# Substitutions at the interface of an antibody Fv and an HMA domain

The surface that the binder covers on its target, an HMA domain-containing protein, runs from a loop bearing histidine and cysteine, along a helix with small and nonpolar side chains, to a cluster of acidic residues. The binder is an antibody Fv, which meets this surface with its complementarity-determining regions (CDRs).

Target sequence: MLTTKVSIPGIHCASCAAMIKDVSADFPQVKNVTVDIGTKNITIEHSDDFDLSAWTKEIESLGDTYKVFSIAV

Starting Fv: VH: QITLKESGPTLVKPTQTLTLTCTFSGFSFDDRGTAMSWIRQPPGKALEWLASIYSRDIKEYNPSLKSRLTVTKDTSKNQVVLTMTNMDPVDTATYYCARLNIHGFEYWGQGTLVTVSS VL: DIQMTQSPSSLSTSVGDRVTITCRASQDIGYDVAWYQQKPGKAPKLLIYDASTVNSGVASRFSGSGSGTDFTFTISSLQPEDVATYFCQQYVAFPLTFGQGTKLEIK

Computed backbone of the complex, before any changes:
Amino acid sequence: MLTTKVSIPGIHCASCAAMIKDVSADFPQVKNVTVDIGTKNITIEHSDDFDLSAWTKEIESLGDTYKVFSIAV
Amino acid sequence: QITLKESGPTLVKPTQTLTLTCTFSGFSFDDRGTAMSWIRQPPGKALEWLASIYSRDIKEYNPSLKSRLTVTKDTSKNQVVLTMTNMDPVDTATYYCARLNIHGFEYWGQGTLVTVSS
Amino acid sequence: DIQMTQSPSSLSTSVGDRVTITCRASQDIGYDVAWYQQKPGKAPKLLIYDASTVNSGVASRFSGSGSGTDFTFTISSLQPEDVATYFCQQYVAFPLTFGQGTKLEIK
């Protein structure tokens, strides 16, 4: 079980969090997604074959509000 | 042109299960960023959000009613279905389907009045 | 749950008057407020979103302002076709909740 954190500074609403979880359902390697609207941080619990780039592309397809930024570990 | 239309029974007896269908056109439910929702309005009263369903089957329910609600979708038919169990006269309302985005409920069906009486 | 409280509950005024309706959230909701118009027997129509952004196709006499907990909806000059009930709604958190409405009438 691995954990990846990213930032999506544009999220601010309940539907934003639900949409991120909804898109993540297409990724079987993702075990859990936590969305923190206050910090704008997304925590992804996943297996080691998770493709963050593919996930990021799908999230950003929701619109410019969903631009994903890396967080240093 | 986006349209939404509710269909189902207009009269239900107490304790029965209500099933309503929302049929929509002008967009695909596979379009991400869109949720289909159910909202009701008792006569002369405020709107009450019931449930939302997202394209990958994420669901959100009003917690005060969650034990009585099920929302499902059929993407190939452009349909969303609400099931509400154990109907009571206080559940008499106009039931709307609506499309939810990051800006609220932009598109609404015309609504269907459901009366619950003996 | 976030409660949305509108004031006044009803309002009777004259054509051409400025109308102001307020909505208070029970906690800070940023700017995640929409305003709807509902005419008798019809579904709600989205007028304002994100507290102050006027939806496409909505007349310029409608406006909104506010942030945090206090929000205002304004009709700059009331027209006969504006007779309706107006609702605020928050979308920052589930459950999504609506104000109880303000019924607007013409004297």
């Amino acid at each position: 079980m691995l954990t990846t954190k990213v930032s999506i500074p544009g999220i601010h609403c309940a539907s934003c969090a639900a949409m991120i979880k909804d898109v993540s359902a297409d990724f079987p390697q993702v075990k859990n997604v936590t969305v923190d609207i206050g910090t704008k941080n997304i925590t992804i619990e996943h297996s080691d074959d998770f493709d963050l780039s593919a996930w990021t592309k799908e999230i950003e397809s929701l619109g410019d509000t969903y631009k994903v930024f890396s967080i240093a570990v | 042109q986006i349209t939404l239309k509710e269909s189902g029974p207009t009269l239900v007896k107490p304790t029965q299960t209500l099933t309503l269908t929302c049929t929509f056109s002008g967009f695909s439910f596979d379009d991400r960023g869109t949720a289909m929702s159910w909202i009701r309005q008792p006569p002369g009263k405020a709107l009450e959000w019931l449930a939302s369903i997202y394209s990958r089957d994420i669901k959100e329910y009003n917690p005060s009613l969650k034990s009585r609600l099920t929302v499902t979708k059929d993407t190939s038919k452009n349909q969303v279905v609400l099931t509400m169990t154990n109907m009571d006269p206080v559940d008499t309302a106009t039931y709307y389907c609506a499309r939810l985005n990051i800006h609220g409920f932009e598109y609404w069906g015309q609504g269907t009045l459901v009366t619950v009486s003996s | 749950d976030i409660q949305m409280t509108q004031s006044p509950s009803s309002l009777s005024t004259s054509v051409g008057d400025r109308v102001t309706i307020t909505c208070r959230a029970s906690q800070d909701i940023g700017y995640d407020v929409a305003w709807y118009q509902q005419k008798p027997g019809k579904a709600p129509k989205l007028l304002i979103y994100d507290a102050s952004t006027v939806n496409s196709g909505v007349a310029s006499r409608f406006s909104g302002s506010g942030s945090g907990t206090d929000f205002t909806f304004t009709i700059s000059s009331l027209q006969p076709e504006d007779v309706a009930t107006y609702f605020c709604q928050q979308y920052v958190a589930f459950p999504l909740t609506f104000g109880q409405g303000t019924k607007l009438e013409i004297k």

Binder residues carry the prefix H: for the heavy chain or L: for the light chain, and target residues carry none. Numbering is sequential along each chain and follows no antibody scheme. Every structure and binding outcome described here comes from computation rather than experiment. Each round makes substitutions in the incumbent, the best design so far, and is judged against it.

## Round 1: H:Arg32Lys/H:Tyr54Asp

In CDR-H1, H:Arg32 forms salt bridges with Asp26 and Glu58 and rests against Leu62. In CDR-H2, H:Tyr54 hydrogen-bonds to Ser15 and lies across Ala18, Met19 and Asp22. If the binder undergoes both substitutions, its complex is predicted to form far less readily, so the starting design stays.

The variant cannot be placed reliably on the target. Trading an aromatic ring for a carboxylate beside Asp22 plausibly costs packing and adds repulsion, although the lysine may also contribute.

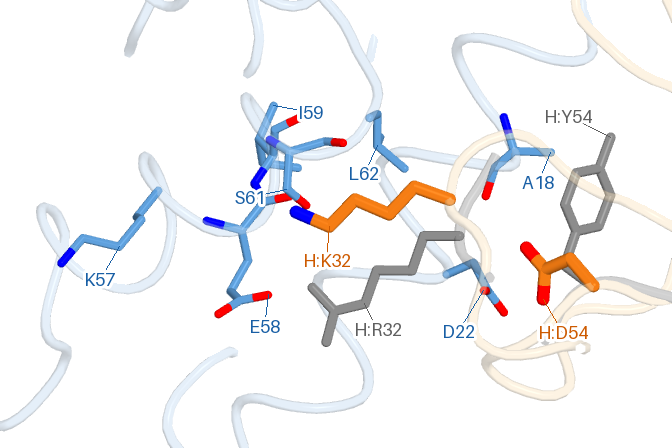
H:Arg32Lys/H:Tyr54Asp superposed on the earlier pose, with old side chains gray, new ones orange, and target residues including Ala18, Asp22, Glu58 and Leu62 blue. Each close-up shows one of several predicted models, with close polar atoms joined by dashes; only those that persist from model to model count as bonds in the text.

## Round 2: H:Arg56Asn/H:Leu100Lys

H:Arg56 of CDR-H2 makes a backbone hydrogen bond to Asp22 and a salt bridge with Asp26, while H:Leu100 of CDR-H3 grazes Ser15. Bearing asparagine and lysine in their place, the binder is expected to bind far less strongly, and the pair is discarded.

Again, no dependable pose emerges. Asparagine cannot form the salt bridge, and lysine may bring an unpaired charge into the interface, so either could be responsible.

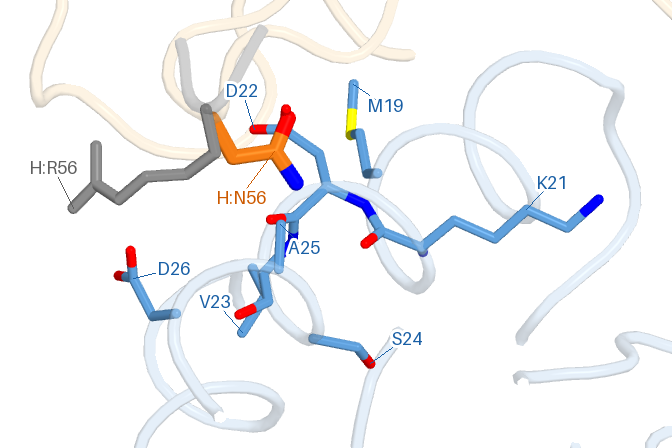
H:Arg56Asn superposed on the earlier pose near Asp22, Val23 and Asp26.

## Round 3: H:Ile102Val/L:Tyr31Gly

H:Ile102 of CDR-H3 sits against Cys13, and L:Tyr31 of CDR-L1 against His12. The computed affinity conferred by the smaller residues roughly equals that of the incumbent, which is retained.

Valine still reaches Cys13, whereas glycine makes no lasting contact. The tyrosine's contact with His12 therefore appears dispensable in this setting.

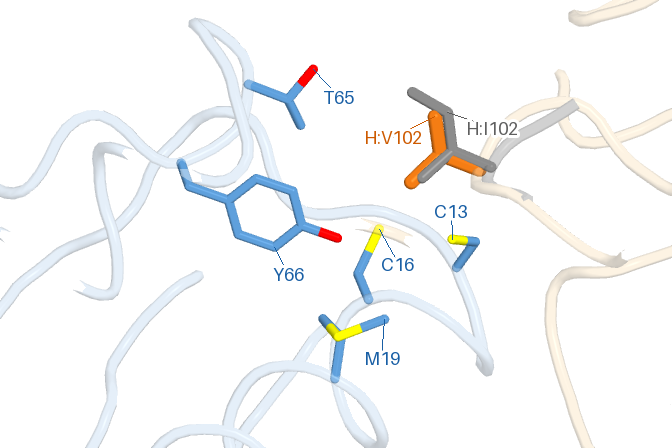
H:Ile102Val with Cys13, Cys16, Met19, Thr65 and Tyr66.

## Round 4: H:Arg32Leu/H:Ile58Tyr

H:Arg32 pairs with Asp26 and Glu58, while H:Ile58 of CDR-H2 touches Lys21 and Asp22 and bonds to the latter through its backbone. The variant with leucine and tyrosine is predicted to gain affinity, and it becomes the incumbent.

H:Tyr58 preserves the isoleucine's contacts and extends to Ala18, while H:Leu32 has no stable partner in this model. The larger ring may cover the helix more fully, but the two effects are not separated. The salt bridges of H:Arg32 seem not to be essential.

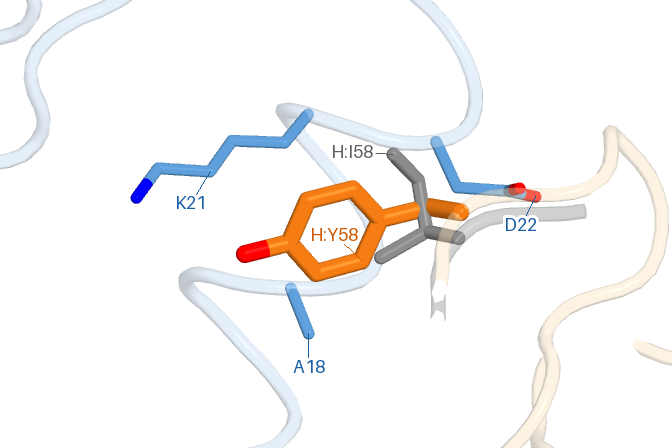
H:Ile58Tyr beside Ala18, Lys21 and Asp22.

## Round 5: H:Gly33Leu/L:Ala93Val

H:Gly33 of CDR-H1 lies just within reach of Met19 and Leu62, as L:Ala93 of CDR-L3 does of Ala14. Modelled binding after both are enlarged is on par with that of the incumbent, and neither change is kept.

The new side chains make the same marginal contacts, suggesting that their extra bulk buries little target surface.

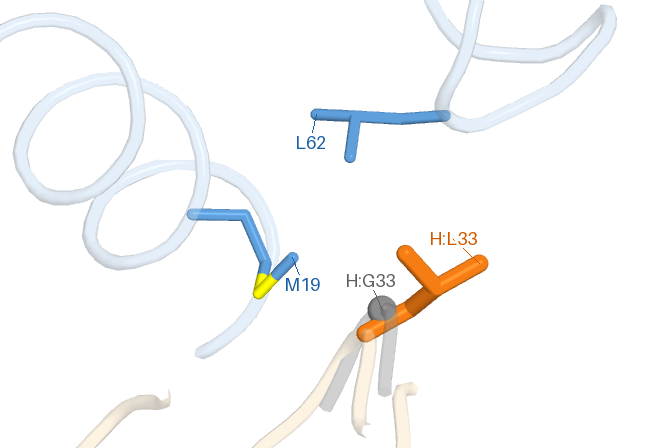
H:Gly33Leu near Met19 and Leu62.

## Round 6: H:Asn101Thr/L:Val92Tyr

H:Asn101 of CDR-H3 brushes Ser15, and L:Val92 of CDR-L3 shares a backbone-to-backbone hydrogen bond with Ala14. If the binder takes threonine and tyrosine here, the complex is expected to form about as readily, leaving the incumbent in place.

Threonine remains peripheral. Tyrosine keeps the backbone bond and reaches Ile37, and L:Asp32 now meets Cys13, yet these additions bring no evident benefit.

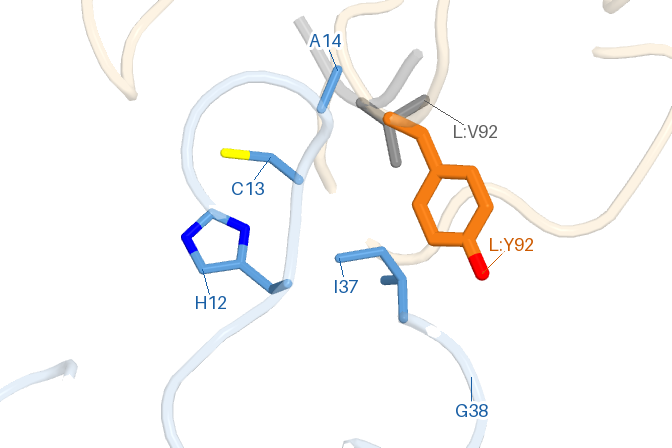
L:Val92Tyr with His12, Cys13, Ala14 and Ile37.

## Round 7: L:Asn55Gln/L:Tyr91Leu

L:Asn55 of CDR-L2 has no consistent contact with the target, whereas the backbone of L:Tyr91 in CDR-L3 bonds to that of Ala14. Bearing both substitutions, the binder binds with essentially unchanged predicted strength, and the incumbent stands.

Glutamine stays unengaged, and leucine retains the bond, as suits a main-chain interaction. Elsewhere, H:Tyr54 loses its hydrogen bond to Ser15, while H:Asn101 and H:Ile102 engage that serine and H:Arg56 gains a salt bridge with Asp22. These shifts may offset one another.

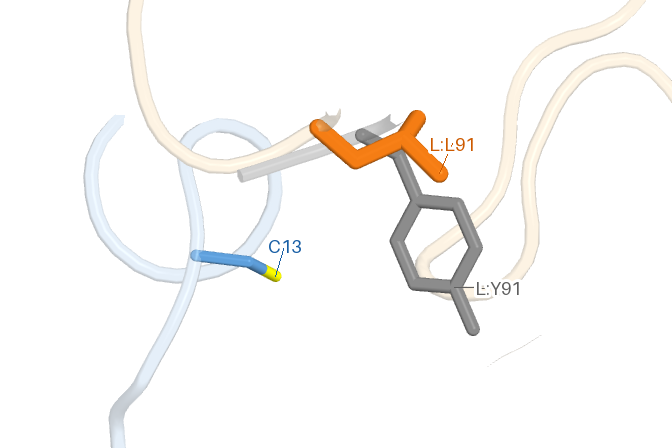
L:Tyr91Leu beside Cys13.

## Round 8: H:Gly33Leu/H:Asn101Thr

Both original residues make only glancing contact, H:Gly33 with Met19 and Leu62, and H:Asn101 with Ser15. The affinity conferred by this pairing is computed to be about equal to the incumbent's, so it is not adopted.

Leucine stays at the margin, and threonine has no persistent contact. H:Arg56 gains a salt bridge with Asp22 while H:Ile102 leaves Cys13, apparently with little net effect.

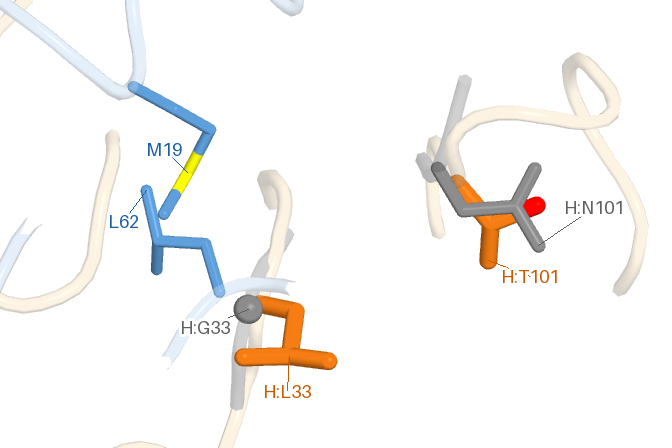
H:Gly33Leu/H:Asn101Thr with Met19 and Leu62.

## Round 9: H:Arg56Thr/L:Val92Tyr

In the incumbent, H:Arg56 lies along Asp22, Val23 and Asp26 and forms a salt bridge with the last, while L:Val92 bonds to the Ala14 backbone. The doubly substituted variant is predicted to lose much of its affinity and is rejected.

Threonine hydrogen-bonds to Asp22 but gives up the salt bridge and Val23. The backbone bonds from H:Asp57 and H:Tyr58 to Asp22 also disappear, as does the bond from H:Tyr54 to Ser15. L:Tyr92 again reaches Ile37, and the light chain gains contact with Cys13. Since that tyrosine is tolerated in round 6, the likelier cause is that removing the arginine unsettles CDR-H2.

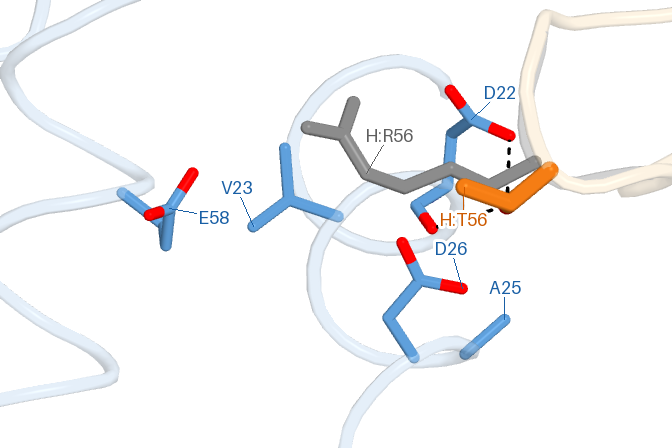
H:Arg56Thr with Asp22, Val23, Asp26 and Glu58.

## Round 10: H:Asn101Thr/L:Asp32Val

H:Asn101 skims Ser15, and L:Asp32 of CDR-L1 hydrogen-bonds to His12. Predicted binding after their replacement is better than that of the incumbent, and both substitutions are carried forward.

Valine nestles against His12 and Cys13, and L:Asp50 takes over hydrogen bonding to the histidine. L:Tyr91 now presses on Cys13 and H:Leu100 on Ser15, while threonine remains marginal. A nonpolar residue may let this target loop settle closer without burying a charge. The neutral results with H:Asn101Thr in rounds 6 and 8 point toward the valine, although it is not tested alone.

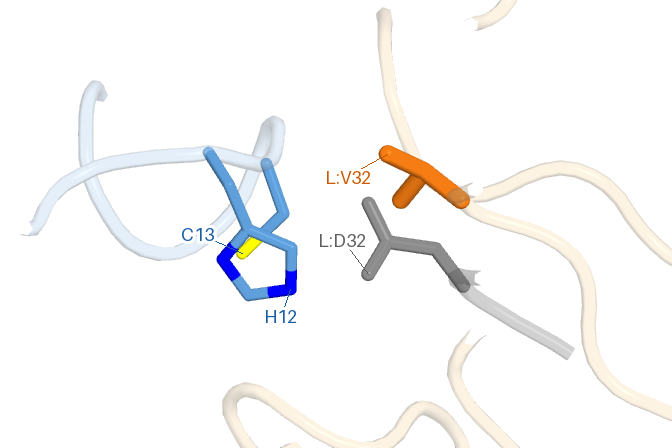
L:Asp32Val beside His12 and Cys13.

## Round 11: H:Gly33Leu/L:Ala93Val

This pair returns in the new incumbent, where H:Gly33 scarcely reaches Met19 and L:Ala93 grazes Ala14. If the binder undergoes both changes, its modelled complex forms about as readily, and the incumbent remains.

Leucine now rests on Leu62, while valine stays peripheral. The added nonpolar contact seems to matter little.

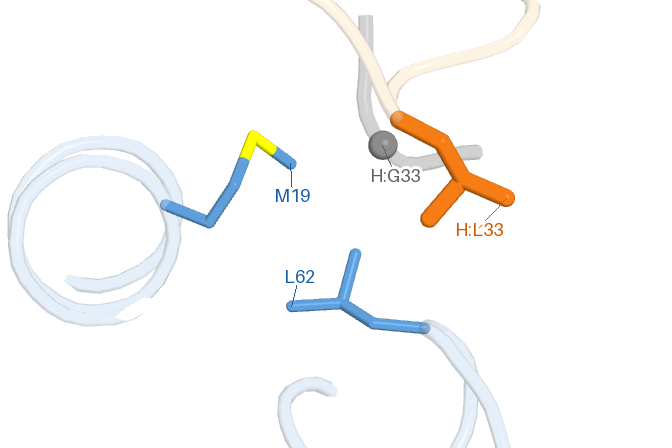
H:Gly33Leu with Met19 and Leu62.

## Round 12: H:Tyr58Asp/L:Ala93Val

H:Tyr58 covers Ala18, Lys21 and Asp22, and L:Ala93 lightly touches Ala14. Bearing aspartate and valine at these positions, the binder is predicted to bind less strongly, so both are dropped.

Aspartate keeps the backbone bond and packing with Asp22 but loses Ala18 and Lys21. Valine changes little, and H:Ile102 gains contact with Cys16. Because L:Ala93Val is tolerated in other pairs, the loss probably reflects the missing ring and a negative charge placed beside Asp22.

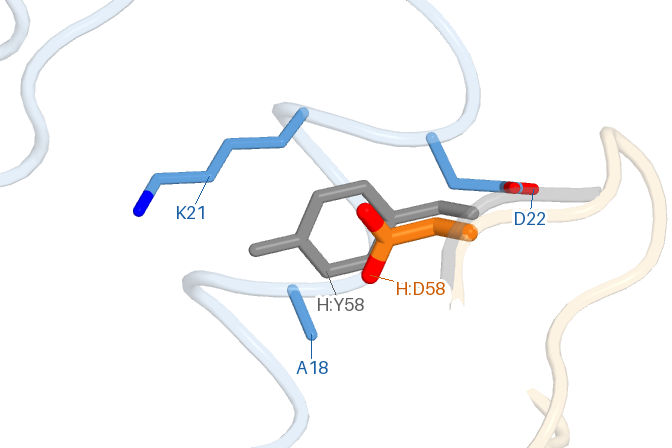
H:Tyr58Asp beside Ala18, Lys21 and Asp22.

## Round 13: H:Thr34Phe/H:Tyr54Arg

H:Thr34 of CDR-H1 brushes Met19, while H:Tyr54 bonds to Ser15 and spans Ala18, Met19 and Asp22. The expected affinity conferred by phenylalanine and arginine trails far behind that of the incumbent, which is kept.

Arginine has the same partners as tyrosine, and phenylalanine still only brushes Met19. H:Leu100 loses its packing against Ser15, but the contacts do not explain so large a decline. Arginine may fit this partly nonpolar patch poorly, or phenylalanine may crowd the binder's own loops.

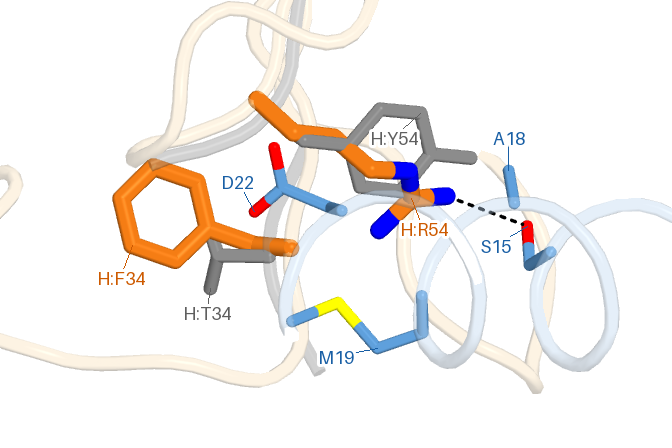
H:Thr34Phe/H:Tyr54Arg with Ser15, Ala18, Met19 and Asp22.

## Round 14: L:Gly30Asp/L:Val92Tyr

L:Gly30 of CDR-L1 makes no sustained contact, and L:Val92 holds the Ala14 backbone. The variant with aspartate and tyrosine is predicted to keep about the incumbent's affinity and does not replace it.

Aspartate finds no partner. Tyrosine preserves the backbone bond and once more touches Ile37, which appears to offer little reward.

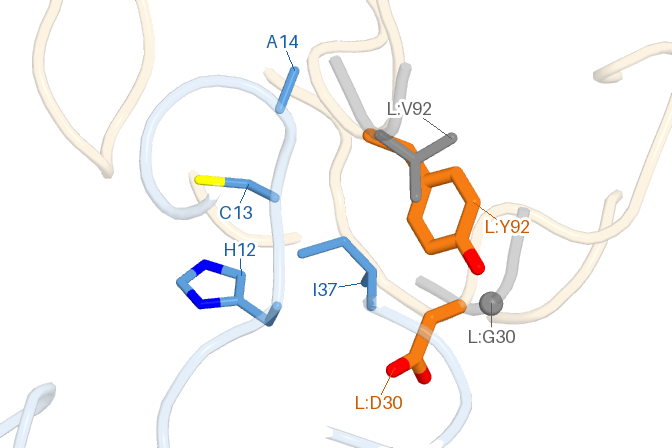
L:Gly30Asp/L:Val92Tyr with His12, Cys13, Ala14 and Ile37.

## Round 15: H:Gly33Leu/H:Thr34Val

The neighbors H:Gly33 and H:Thr34 both lie at the fringe of Met19. Computed binding after their replacement is on par with that of the incumbent, and neither substitution is retained.

Leucine now lies against both Met19 and Leu62, while valine remains at the fringe. The extra packing may be offset by the cost of replacing a flexible glycine.

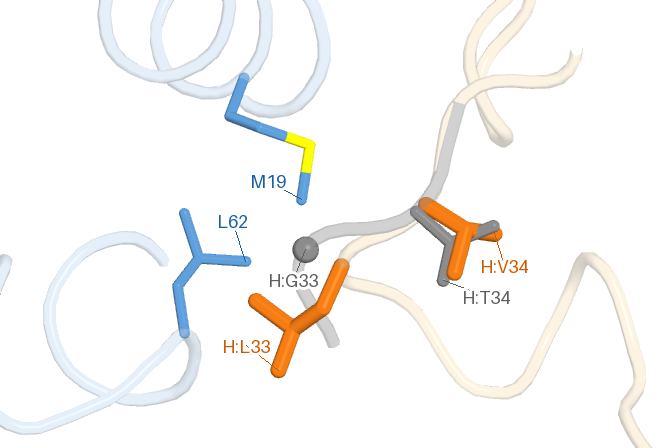
H:Gly33Leu/H:Thr34Val near Met19 and Leu62.

## Round 16: H:Thr34Val/L:Ala93Val

H:Thr34 and L:Ala93 make faint contact with Met19 and Ala14, respectively. If both become valine, the complex is expected to form about as readily, and the incumbent is unchanged.

The contacts remain faint, consistent with modest changes at positions that contribute little surface.

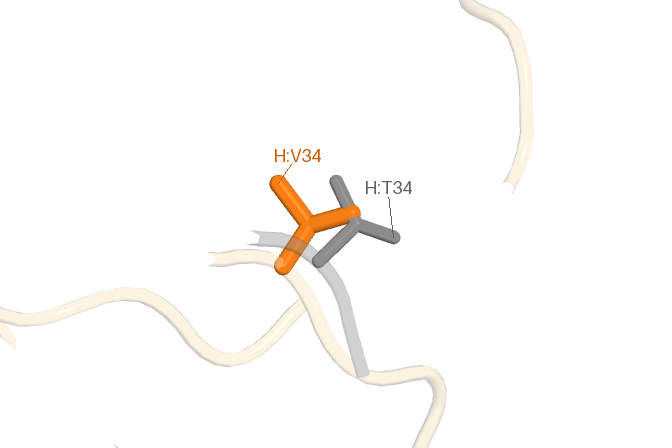
H:Thr34Val, with no target residue near enough to be drawn.

## The resulting design

The best design overall is that of round 10, which carries H:Arg32Leu/H:Ile58Tyr/H:Asn101Thr/L:Asp32Val. Its predicted binding is far better than that of the starting Fv, and its interface is modelled with confidence.

Final Fv: VH: QITLKESGPTLVKPTQTLTLTCTFSGFSFDDLGTAMSWIRQPPGKALEWLASIYSRDYKEYNPSLKSRLTVTKDTSKNQVVLTMTNMDPVDTATYYCARLTIHGFEYWGQGTLVTVSS VL: DIQMTQSPSSLSTSVGDRVTITCRASQDIGYVVAWYQQKPGKAPKLLIYDASTVNSGVASRFSGSGSGTDFTFTISSLQPEDVATYFCQQYVAFPLTFGQGTKLEIK

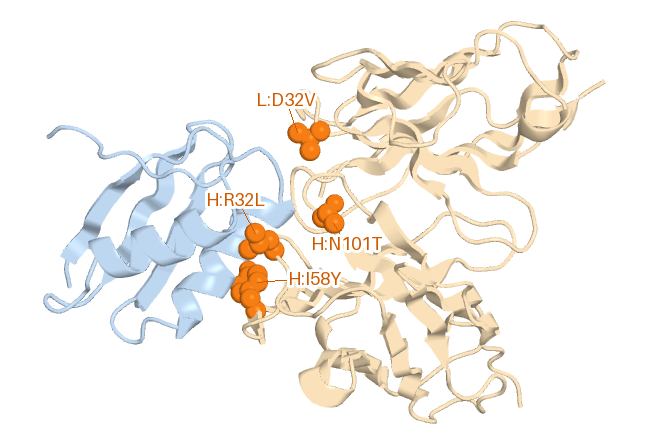
The final complex, with the target pale blue, the binder pale orange and the side chains that differ from the start as orange spheres.

## What the target asks of a binder

The predictions favor a CDR-H2 anchored on Asp22, with hydrogen bonds from H:Ser55 and the backbones of H:Arg56, H:Asp57 and H:Tyr58. They favor aromatic rings at H:54 and H:58 to cover the helix around Ala18, and a long, positive side chain at H:56, where arginine pairs with both Asp26 and Glu58 in the final model. With that charge in place, H:32 can be a leucine resting on Leu62.

At the other end of the site, the models favor nonpolar packing around His12 and Cys13, including a compact valine at L:32, with L:Asp50 supplying the histidine's polar partner. L:91 and L:92 hold Ala14 through their backbones and tolerate the side-chain changes tried, while L:Phe94 covers Ala14 and Ala18.

The changes to avoid, as far as paired substitutions can show, are acidic residues at H:54 or H:58, loss of either ring, and shortening of H:Arg56. Added bulk at H:33, L:92 or L:93 brings no predicted gain, even where it creates a new contact.